# Substitutions in an antibody Fv against a DinB-like protein

The target is a DinB-like domain-containing protein from Bacteroidota: MQATIEHLEKIIQNYYRRMESIPEEEYARKPRPDKWSKKEIIGHLIDSAQNNIRRFIVTQYEDLPHIGYVQDPWVAFSDYQHAPSGELVVLWRLLNRQIVRILSGIGPETALRKCIMANGKEYTIEWMAADYCNHLLHHLHQVLELDPIAYP

The starting Fv, numbered sequentially along each chain: VH: EVQLVESGGGLIQPGGSLRLSCSASEFTIRNAYMTWVRQAPGKGLEWVSIIYKDGFTDYADSVKGRFSISRDDSRNTLYLQMNSLRAEDTAVYYCAREGTKDDPDSVPGGLAIWGQGTMVTVSS VL: QSALTQPPSASGSPGQSVTISCTGTRSSSVSFSRASWYQQHPGKAPKLIISEVSKRPSGVPARFSGSKSGNRASLTVSGLQTEDEADYYCSSDDLKTLDLVFGTGTKVTVL

Computed backbone of the complex, before any changes:
């Protein structure tokens, strides 16, 4: 899991640096009424960070906890579109730094403990940490208009 | 005028150590993303290391574990500590500052300000 | 081997246009969305001439332009002048390592 933690730390630092350069108008632009703005995509990443913090912590002290969430209501009820993008980017960065801190305290045996996600399937903390990085990159590439990364 | 001036280059034997300095004028290095880039004689540019505003550091694989980037805010100076030097480390070493959206002359993602370089020669 | 490949040389007569390509390798994870270009005269430090694909810093002549398509970035020097004779390097980020990568370099000769 050390390689995943190091990868996450590089993602946070490098992509925060890049996101600093995006102007508020660009963040707020909705390509269509039924599509998320870049600001709402960052909001989805904030939601993902919060829910995964819960998974990484609770799975250490409960056996097979059921921890899932529904992304569209989370974004809709959070009203990210009306928040300043600078605040959202800072919140995203700080939540992810906390994830790095949490994961860094997890030993190899604890990393094999499992959580049940919204699809009803069991996943280890180690698998969820790697999956978290893939999901994060998928959406960061949407925000920065980089080459798409698929996410199942 | 915004300037970067490298110093500390010289001739060193393989296995030796050397510390490069980069003095900054007319801006505060703590508020910038600072980078070292090297160029071997007759060769292209190679990224070496970066220090982020918050102090996070990263290195090219070729120098990782041997080189250490740092800064001294009171002297407004960037450093590159080079240990276990090899012949392939022979190059002109440049320090550079990344551009920002707040600078009218720069754009993010590029190295907007460069020093003139300092030569490091690693030879028996 | 560099993840970014450029032709080793290009040439043109004064007033003509020269286009330099910068191409990612097959296994490259380099993104050209933030491609930059540097000009380097002999014995001098590199100078940033294009950032973020096509943006010129203040003081860079309008005859320098940049573009991208797929895994390729391009620098075009139109209205070529004697002082444009230099080495040119592209750069961008490797998305796997998140390191800055420079291209192999192109020597432009003004005939």
């Amino acid at each position: 899991m050390q390689a995943t933690i190091e990868h996450l730390e590089k993602i946070i630092q490098n992509y925060y640096r890049r996101m600093e350069s995006i102007p508020e108008e660009e963040y707020a632009r909705k390509p269509r009424p039924d599509k998320w703005s870049k600001k709402e995509i960052i909001g989805h990443l904030i939601d993902s960070a919060q829910n995964n913090i819960r998974r990484f912590i609770v799975t250490q002290y409960e056996d097979l906890p059921h921890i899932g969430y529904v992304q569209d209501p989370w974004v809709a009820f959070s009203d990210y579109q009306h928040a300043p993008s600078g605040e959202l980017v800072v919140l995203w960065r700080l939540l992810n730094r906390q994830i790095v801190r949490i994961l860094s305290g997890i030993g190899p045996e604890t990393a094999l403990r499992k959580c049940i996600m919204a699809n009803g399937k069991e996943y280890t903390i180690e698998w969820m940490a790697a999956d978290y990085c893939n999901h994060l990159l998928h959406h960061l590439h949407q925000v920065l208009e980089l080459d798409p990364i698929a996410y199942p | 005028e915004v300037q970067l001036v490298e110093s500390g280059g010289g001739l060193i034997q393989p296995g030796g150590s050397l510390r490069l300095s980069c003095s900054a004028s007319e801006f505060t290095i703590r508020n910038a993303y600072m980078t070292w880039v090297r160029q071997a004689p007759g060769k292209g540019l190679e990224w070496v290391s970066i220090i982020y505003k918050d102090g996070f550091t990263d290195y090219a694989d070729s120098v990782k574990g041997r080189f250490s980037i740092s800064r001294d805010d009171s002297r407004n100076t960037l450093y590159l500590q080079m240990n276990s030097l090899r012949a392939e480390d022979t190059a002109v070493y440049y320090c550079a500052r990344e551009g920002t959206k707040d600078d009218p002359d720069s754009v993010p993602g590029g190295l907007a300000i460069w020093g003139q370089g300092t030569m490091v020669t690693v030879s028996s | 081997q560099s993840a970014l490949t450029q032709p080793p040389s290009a040439s043109g007569s004064p007033g003509q246009s020269v286009t330099i390509s910068c191409t990612g390798t097959r296994s490259s994870s380099v993104s050209f969305s933030r491609a930059s270009w540097y000009q380097q005269h002999p014995g001098k430090a590199p100078k940033l001439i294009i950032s973020e694909v096509s943006k010129r810093p203040s003081g860079v002549p309008a005859r320098f332009s940049g573009s991208k398509s797929g895994n390729r970035a391009s620098l075009t020097v139109s209205g070529l002048q004697t002082e444009d004779e230099a080495d040119y390097y592209c750069s961008s980020d490797d998305l796997k390592t998140l390191d800055l990568v420079f291209g192999t370099g192109t020597k432009v000769t003004v005939l």

All structures and effects described here are computational predictions, not measurements.

1. The first mutant is heavy Y52L + light S31D. Heavy Y52, in CDR-H2, rests against target Q13, N14 and R17, while light S31, in CDR-L1, grazes target L146. The mutant is predicted to bind much less avidly than the parent, the best design so far. It cannot be placed reliably on the target. Leucine may cover the helix less well than a ring, but the aspartate could also be responsible.

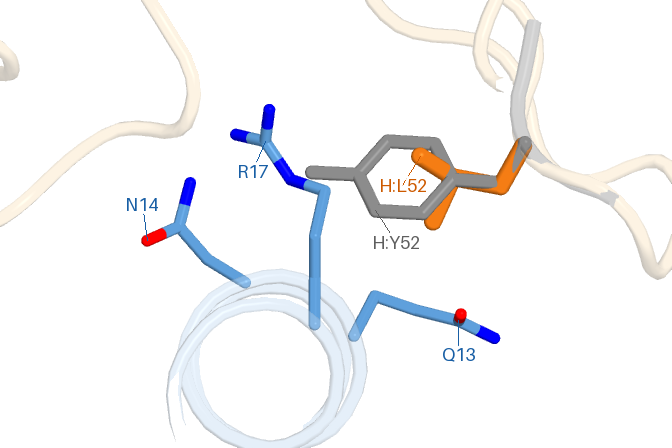
Heavy Y52L laid onto the parent's pose beside Q13, N14 and R17, with the old side chain gray, the new one orange and target residues blue. Dashes in these pictures mark polar contacts in a single prediction; some don't hold up in repeat predictions, and the text doesn't count them.

2. Light L98V changes a CDR-L3 leucine that lies against target K10, I11, N14 and Y15 and hydrogen-bonds to N14 through its backbone. The predicted interface is less stable. The pose is uncertain, but the shorter valine probably cannot fill this patch.

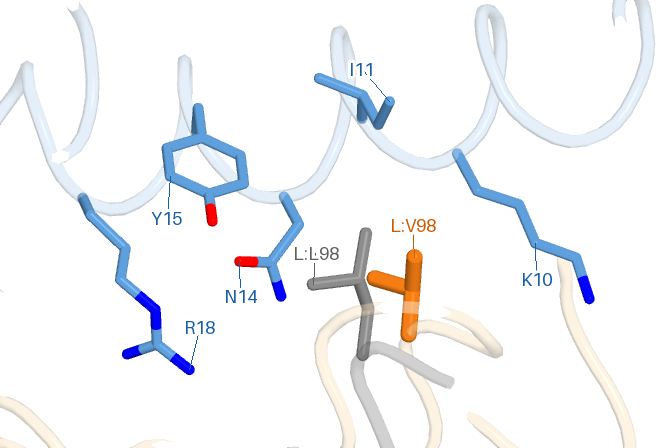
Light L98V with target K10, I11, N14 and Y15.

3. Heavy Y33S replaces a CDR-H1 tyrosine that leans on target R17 and hydrogen-bonds to E20. It sharply lowers predicted affinity. No dependable pose emerges. Serine keeps a hydroxyl, but presumably lacks both the reach to E20 and the surface to support the arginine.

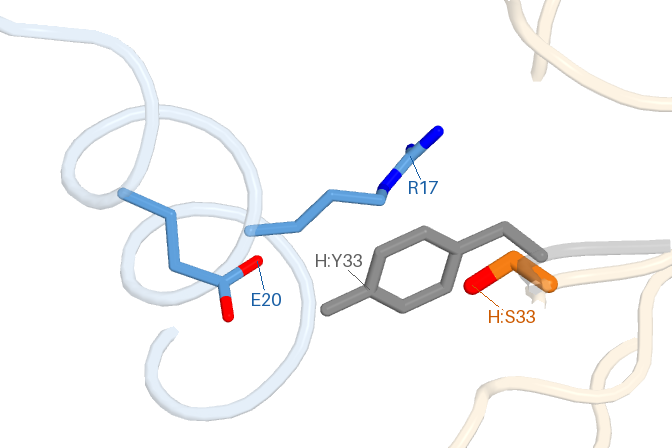
Heavy Y33S laid onto the parent's pose beside target R17 and E20.

4. Heavy D54M removes a CDR-H2 aspartate that hydrogen-bonds to target Q13 and forms salt bridges with R93 and R97. This mutant is expected to bind about as well as the parent, which is retained. Methionine only brushes Q13 and R93. The salt bridges may contribute little overall, since pairing charges means giving up favorable contacts with water.

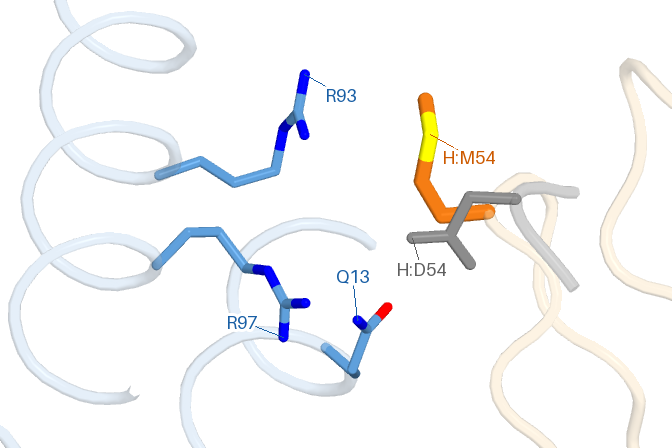
Heavy D54M with target Q13, R93 and R97.

5. Light K96L alters a CDR-L3 lysine in marginal contact with target H7. The modelled interface is less stable. The pose is unresolved, and so faint a contact does not explain the loss.

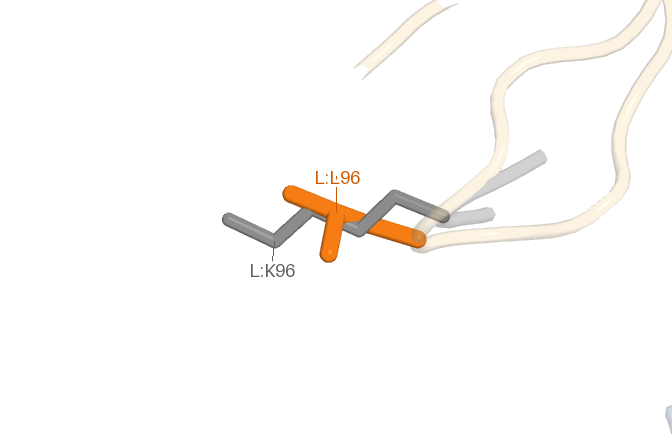
Light K96L, with no target residue close enough to be drawn.

6. Light L95T + L98N makes two CDR-L3 leucines polar. L95 sits against target H141, and L98 against target K10, I11, N14 and Y15. Expected affinity falls steeply. With no trustworthy pose, lost hydrophobic contact is a reasonable guess, though it cannot be assigned to either position.

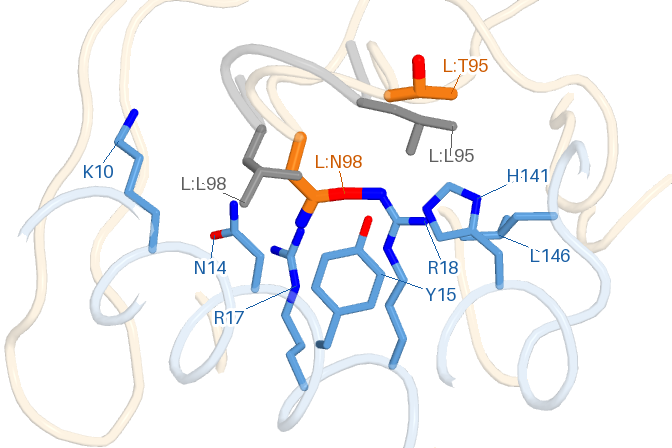
Light L95T + L98N with target K10, N14, Y15 and H141.

7. Light V30K puts a positive charge in CDR-L1, where valine just reaches target D147. The mutant is predicted to bind much less avidly than the parent. Its placement is uncertain, and the contacts do not explain why. A nearby opposite charge is no guarantee of a useful salt bridge.

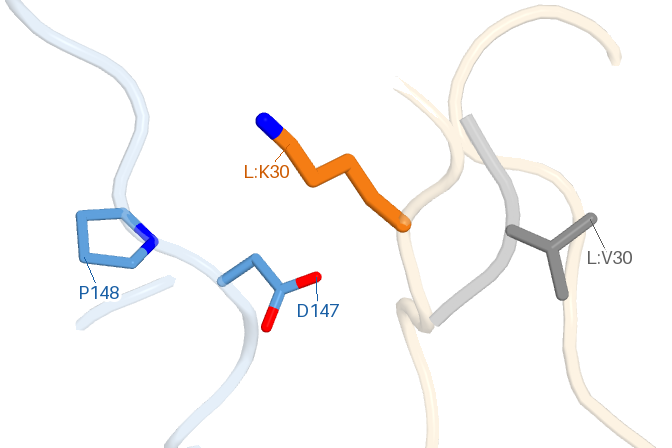
Light V30K with target D147 and P148.

8. Heavy Y52K + E98P changes two neighbors of target R17. Y52 lies over it and target Q13 and N14, while E98, in CDR-H3, forms a salt bridge with it. The predicted interface is far less stable. No clear pose is found. Lysine may repel R17, while proline removes its acidic partner and could distort the loop.

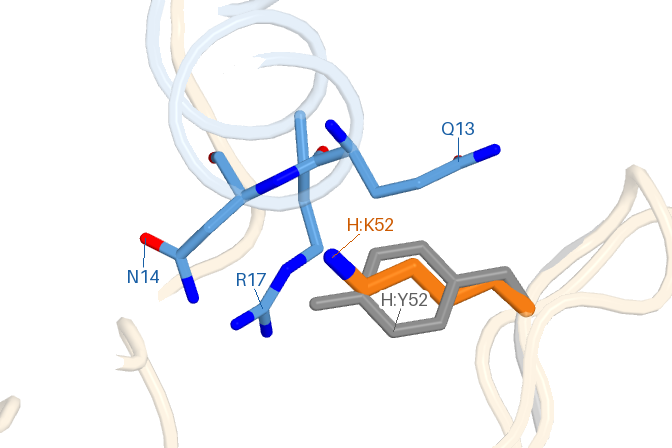
Heavy Y52K laid onto the parent's pose beside target Q13, N14 and R17.

9. Light D93Y replaces the CDR-L3 aspartate that sits against target R18 and forms a salt bridge with it. It greatly lowers predicted affinity. The pose is again unreliable. Tyrosine cannot balance the arginine's charge and may also crowd it.

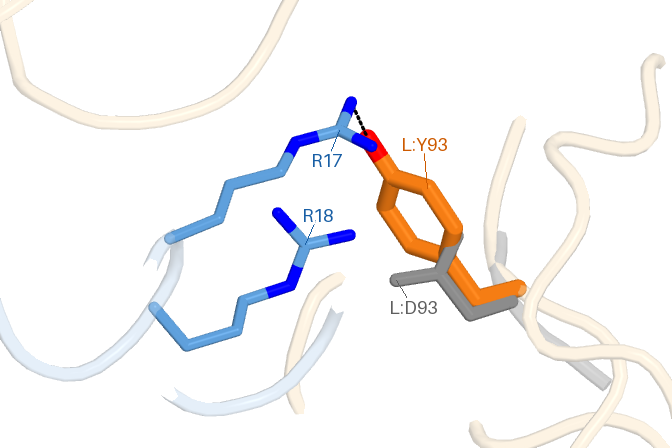
Light D93Y with target R17 and R18.

10. In light R34Y + L98F, the CDR-L1 arginine presses against the like-charged target R18, and the leucine covers target K10, I11, N14 and Y15. The mutant is predicted to bind more avidly and becomes the new parent. Y34 contacts target R18 and L146, and F98 contacts target K10, N14 and Y15. Heavy Y52 trades its contact with target R17 for a hydrogen bond to N14, and light L95 eases away from target H141. Relief of charge repulsion and a broader side chain at light 98 could both help, but neither substitution is tested alone.

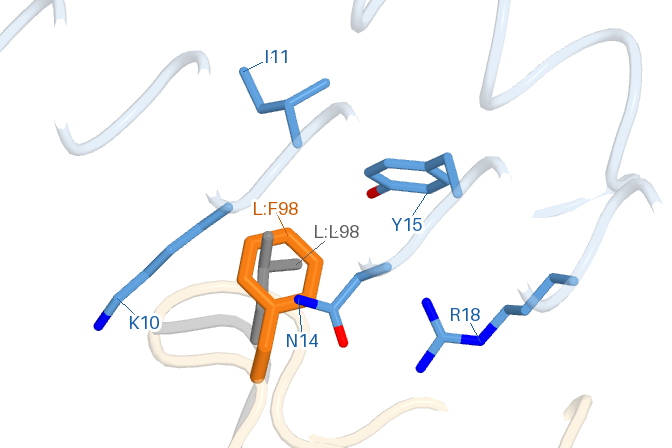
Light L98F with target K10, I11, N14, Y15 and R18.

11. Heavy F56L + light Y34T removes two rings: F56, in CDR-H2, touches target Q13, and Y34 spans target R18 and L146. The computed interface is less stable. L56 still meets Q13, while T34 keeps R18 but misses L146. Reduced coverage at either site may be the cause. Threonine is also uncharged, so avoiding repulsion may be only part of what tyrosine offers.

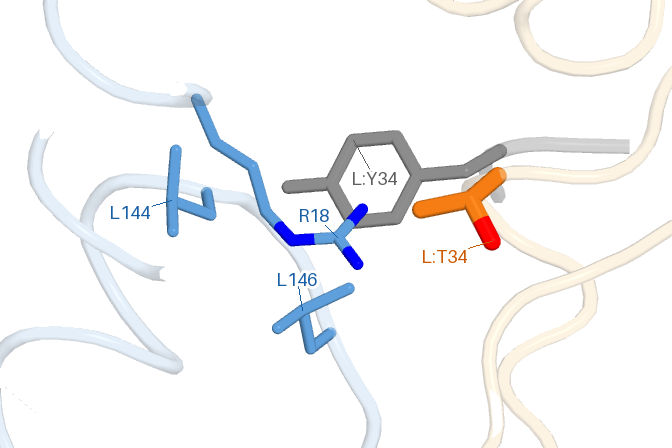
Light Y34T with target R18, L144 and L146.

12. Light S31L + F98I changes the serine skimming target L146 and the ring against target K10, N14 and Y15. Predicted affinity drops sharply. L31 settles against L146, but I98 loses Y15, and heavy Y52 loses its hydrogen bond to target N14. New salt bridges, from light K68 to target D147 and light D99 to target K10, do not compensate, nor does a backbone hydrogen bond from light T97 to K10. The lost Y15 contact is a plausible cause, though L31 may share the blame.

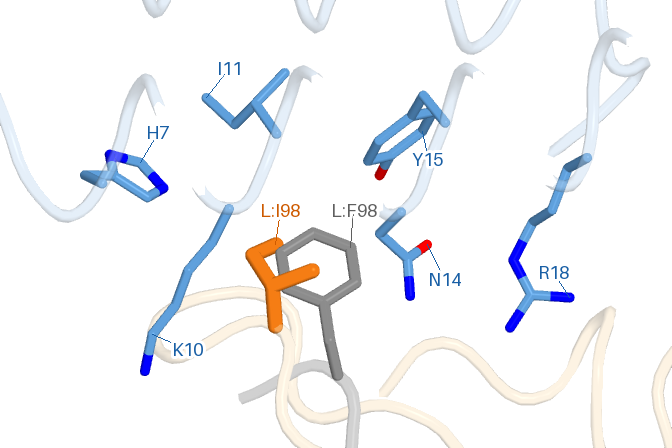
Light F98I with target K10, I11, N14 and Y15.

13. Light S31M + L95V alters residues now only loosely engaged: S31 with target L146, and L95 with target Y15, H141 and L146. The mutant is expected to bind about as well as the parent, which stays. M31 brushes Y15 and L146, and V95 makes no lasting contact. Both positions appear peripheral, unless their effects cancel.

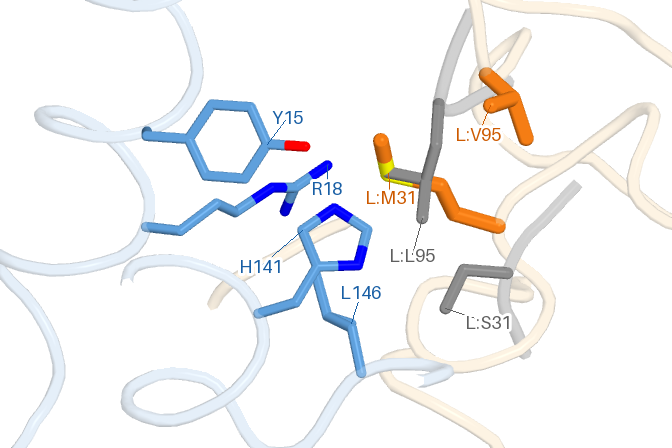
Light S31M + L95V with target Y15, H141 and L146.

14. Heavy Y52F removes the hydroxyl from a tyrosine that lies on target Q13 and N14 and hydrogen-bonds to N14. The predicted interface is far more stable, and this mutant becomes the parent. F52 gives up the hydrogen bond but covers R17 as well as Q13 and N14, and light F98 now reaches target I11. The ring probably seats better without a polar group to accommodate.

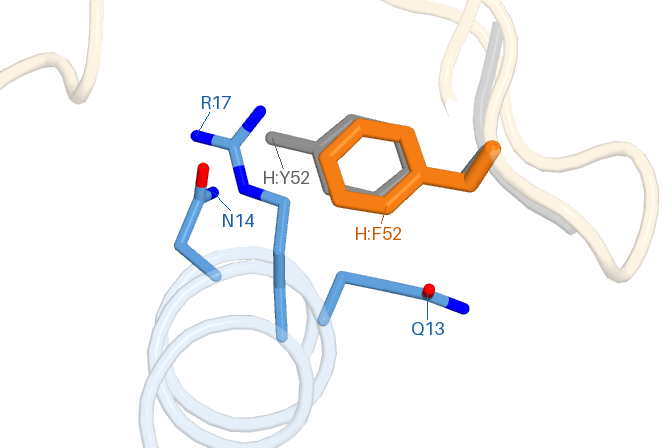
Heavy Y52F with target Q13, N14 and R17.

15. Light D93A + F98M changes the salt-bridge partner of target R18 and the ring over target K10, I11, N14 and Y15. Expected affinity falls greatly. No reliable pose results. Alanine offers R18 no countercharge, and flexible methionine may fit less well than a flat ring; either could account for the loss.

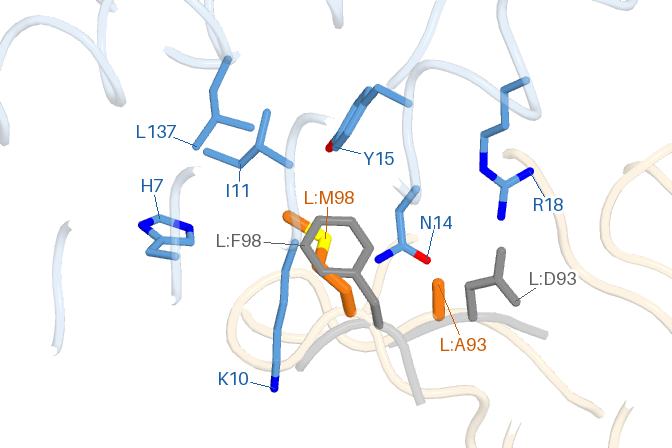
Light D93A + F98M with target K10, I11, N14, Y15 and R18.

16. Heavy P108G + light F98E replaces a CDR-H3 proline resting on target S21, along with the ring over target K10, I11, N14 and Y15. The mutant is predicted to bind much less avidly than the parent. Its pose is uncertain. Glycine may loosen the loop, and glutamate, despite nearby K10, would bring a charge to a partly hydrophobic patch.

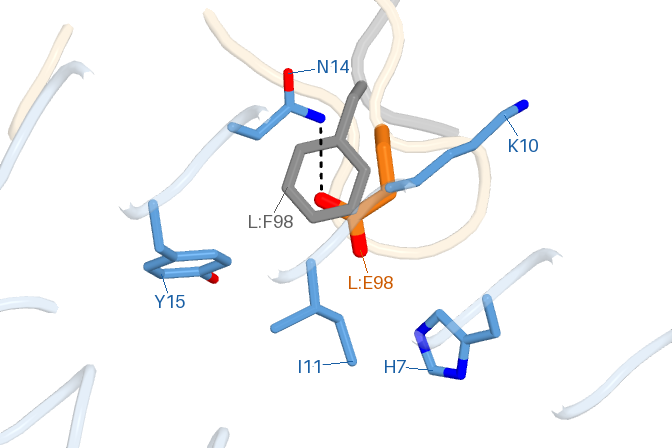
Light F98E with target K10, I11, N14 and Y15.

17. Light S31D + D93S moves an acid from position 93, where it pairs with target R18, to position 31, which grazes target L146. The modelled interface is less stable. S93 keeps only faint contact with R18, and D31 lies near the like-charged target D147. Both the lost attraction and the new repulsion probably count against it.

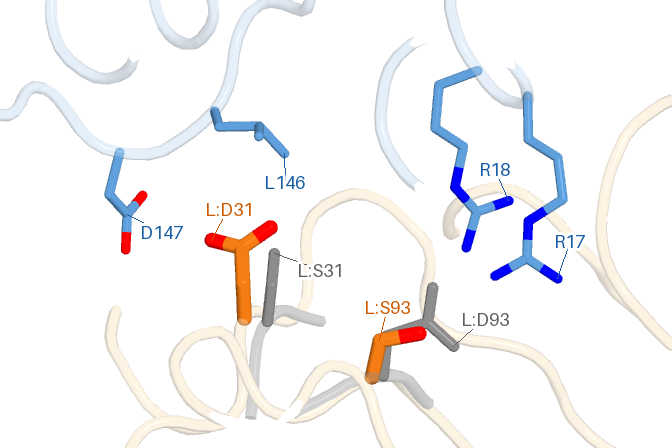
Light S31D + D93S with target R18, L146 and D147.

The best design is mutant 14, which carries heavy Y52F + light R34Y + L98F and is predicted to bind far better than the starting Fv: VH: EVQLVESGGGLIQPGGSLRLSCSASEFTIRNAYMTWVRQAPGKGLEWVSIIFKDGFTDYADSVKGRFSISRDDSRNTLYLQMNSLRAEDTAVYYCAREGTKDDPDSVPGGLAIWGQGTMVTVSS VL: QSALTQPPSASGSPGQSVTISCTGTRSSSVSFSYASWYQQHPGKAPKLIISEVSKRPSGVPARFSGSKSGNRASLTVSGLQTEDEADYYCSSDDLKTFDLVFGTGTKVTVL

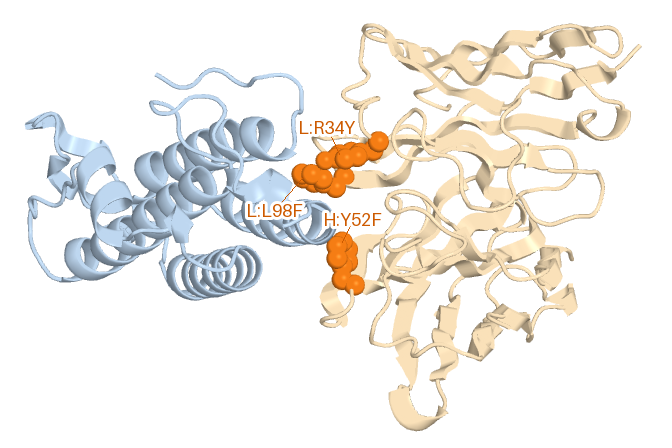
The final complex, with the target pale blue, the binder pale orange and the side chains that differ from the start as orange spheres.

For this target, the predictions favor aromatic rings along the helix from K10 to S21, with acids beside its arginines. The clearest single-substitution evidence supports phenylalanine at heavy 52 over target Q13, N14 and R17, tyrosine at heavy 33 beside target R17 and E20, and aspartate at light 93 against target R18. Light 98 appears to need a large hydrophobic side chain over target K10, I11, N14 and Y15. Phenylalanine there, tyrosine at light 34 across target R18 and L146, and glutamate at heavy 98 against target R17 are favored, though only on evidence from paired substitutions.

Heavy 54 tolerates methionine despite losing its salt bridges, and light 31 and 95 accept modest changes. The predictions argue against shrinking the central side chains, removing the acid at light 93, or placing like charges beside target R17, R18 or D147. They also favor keeping light V30 and K96, whose faint contacts understate the predicted cost of the substitutions tried there.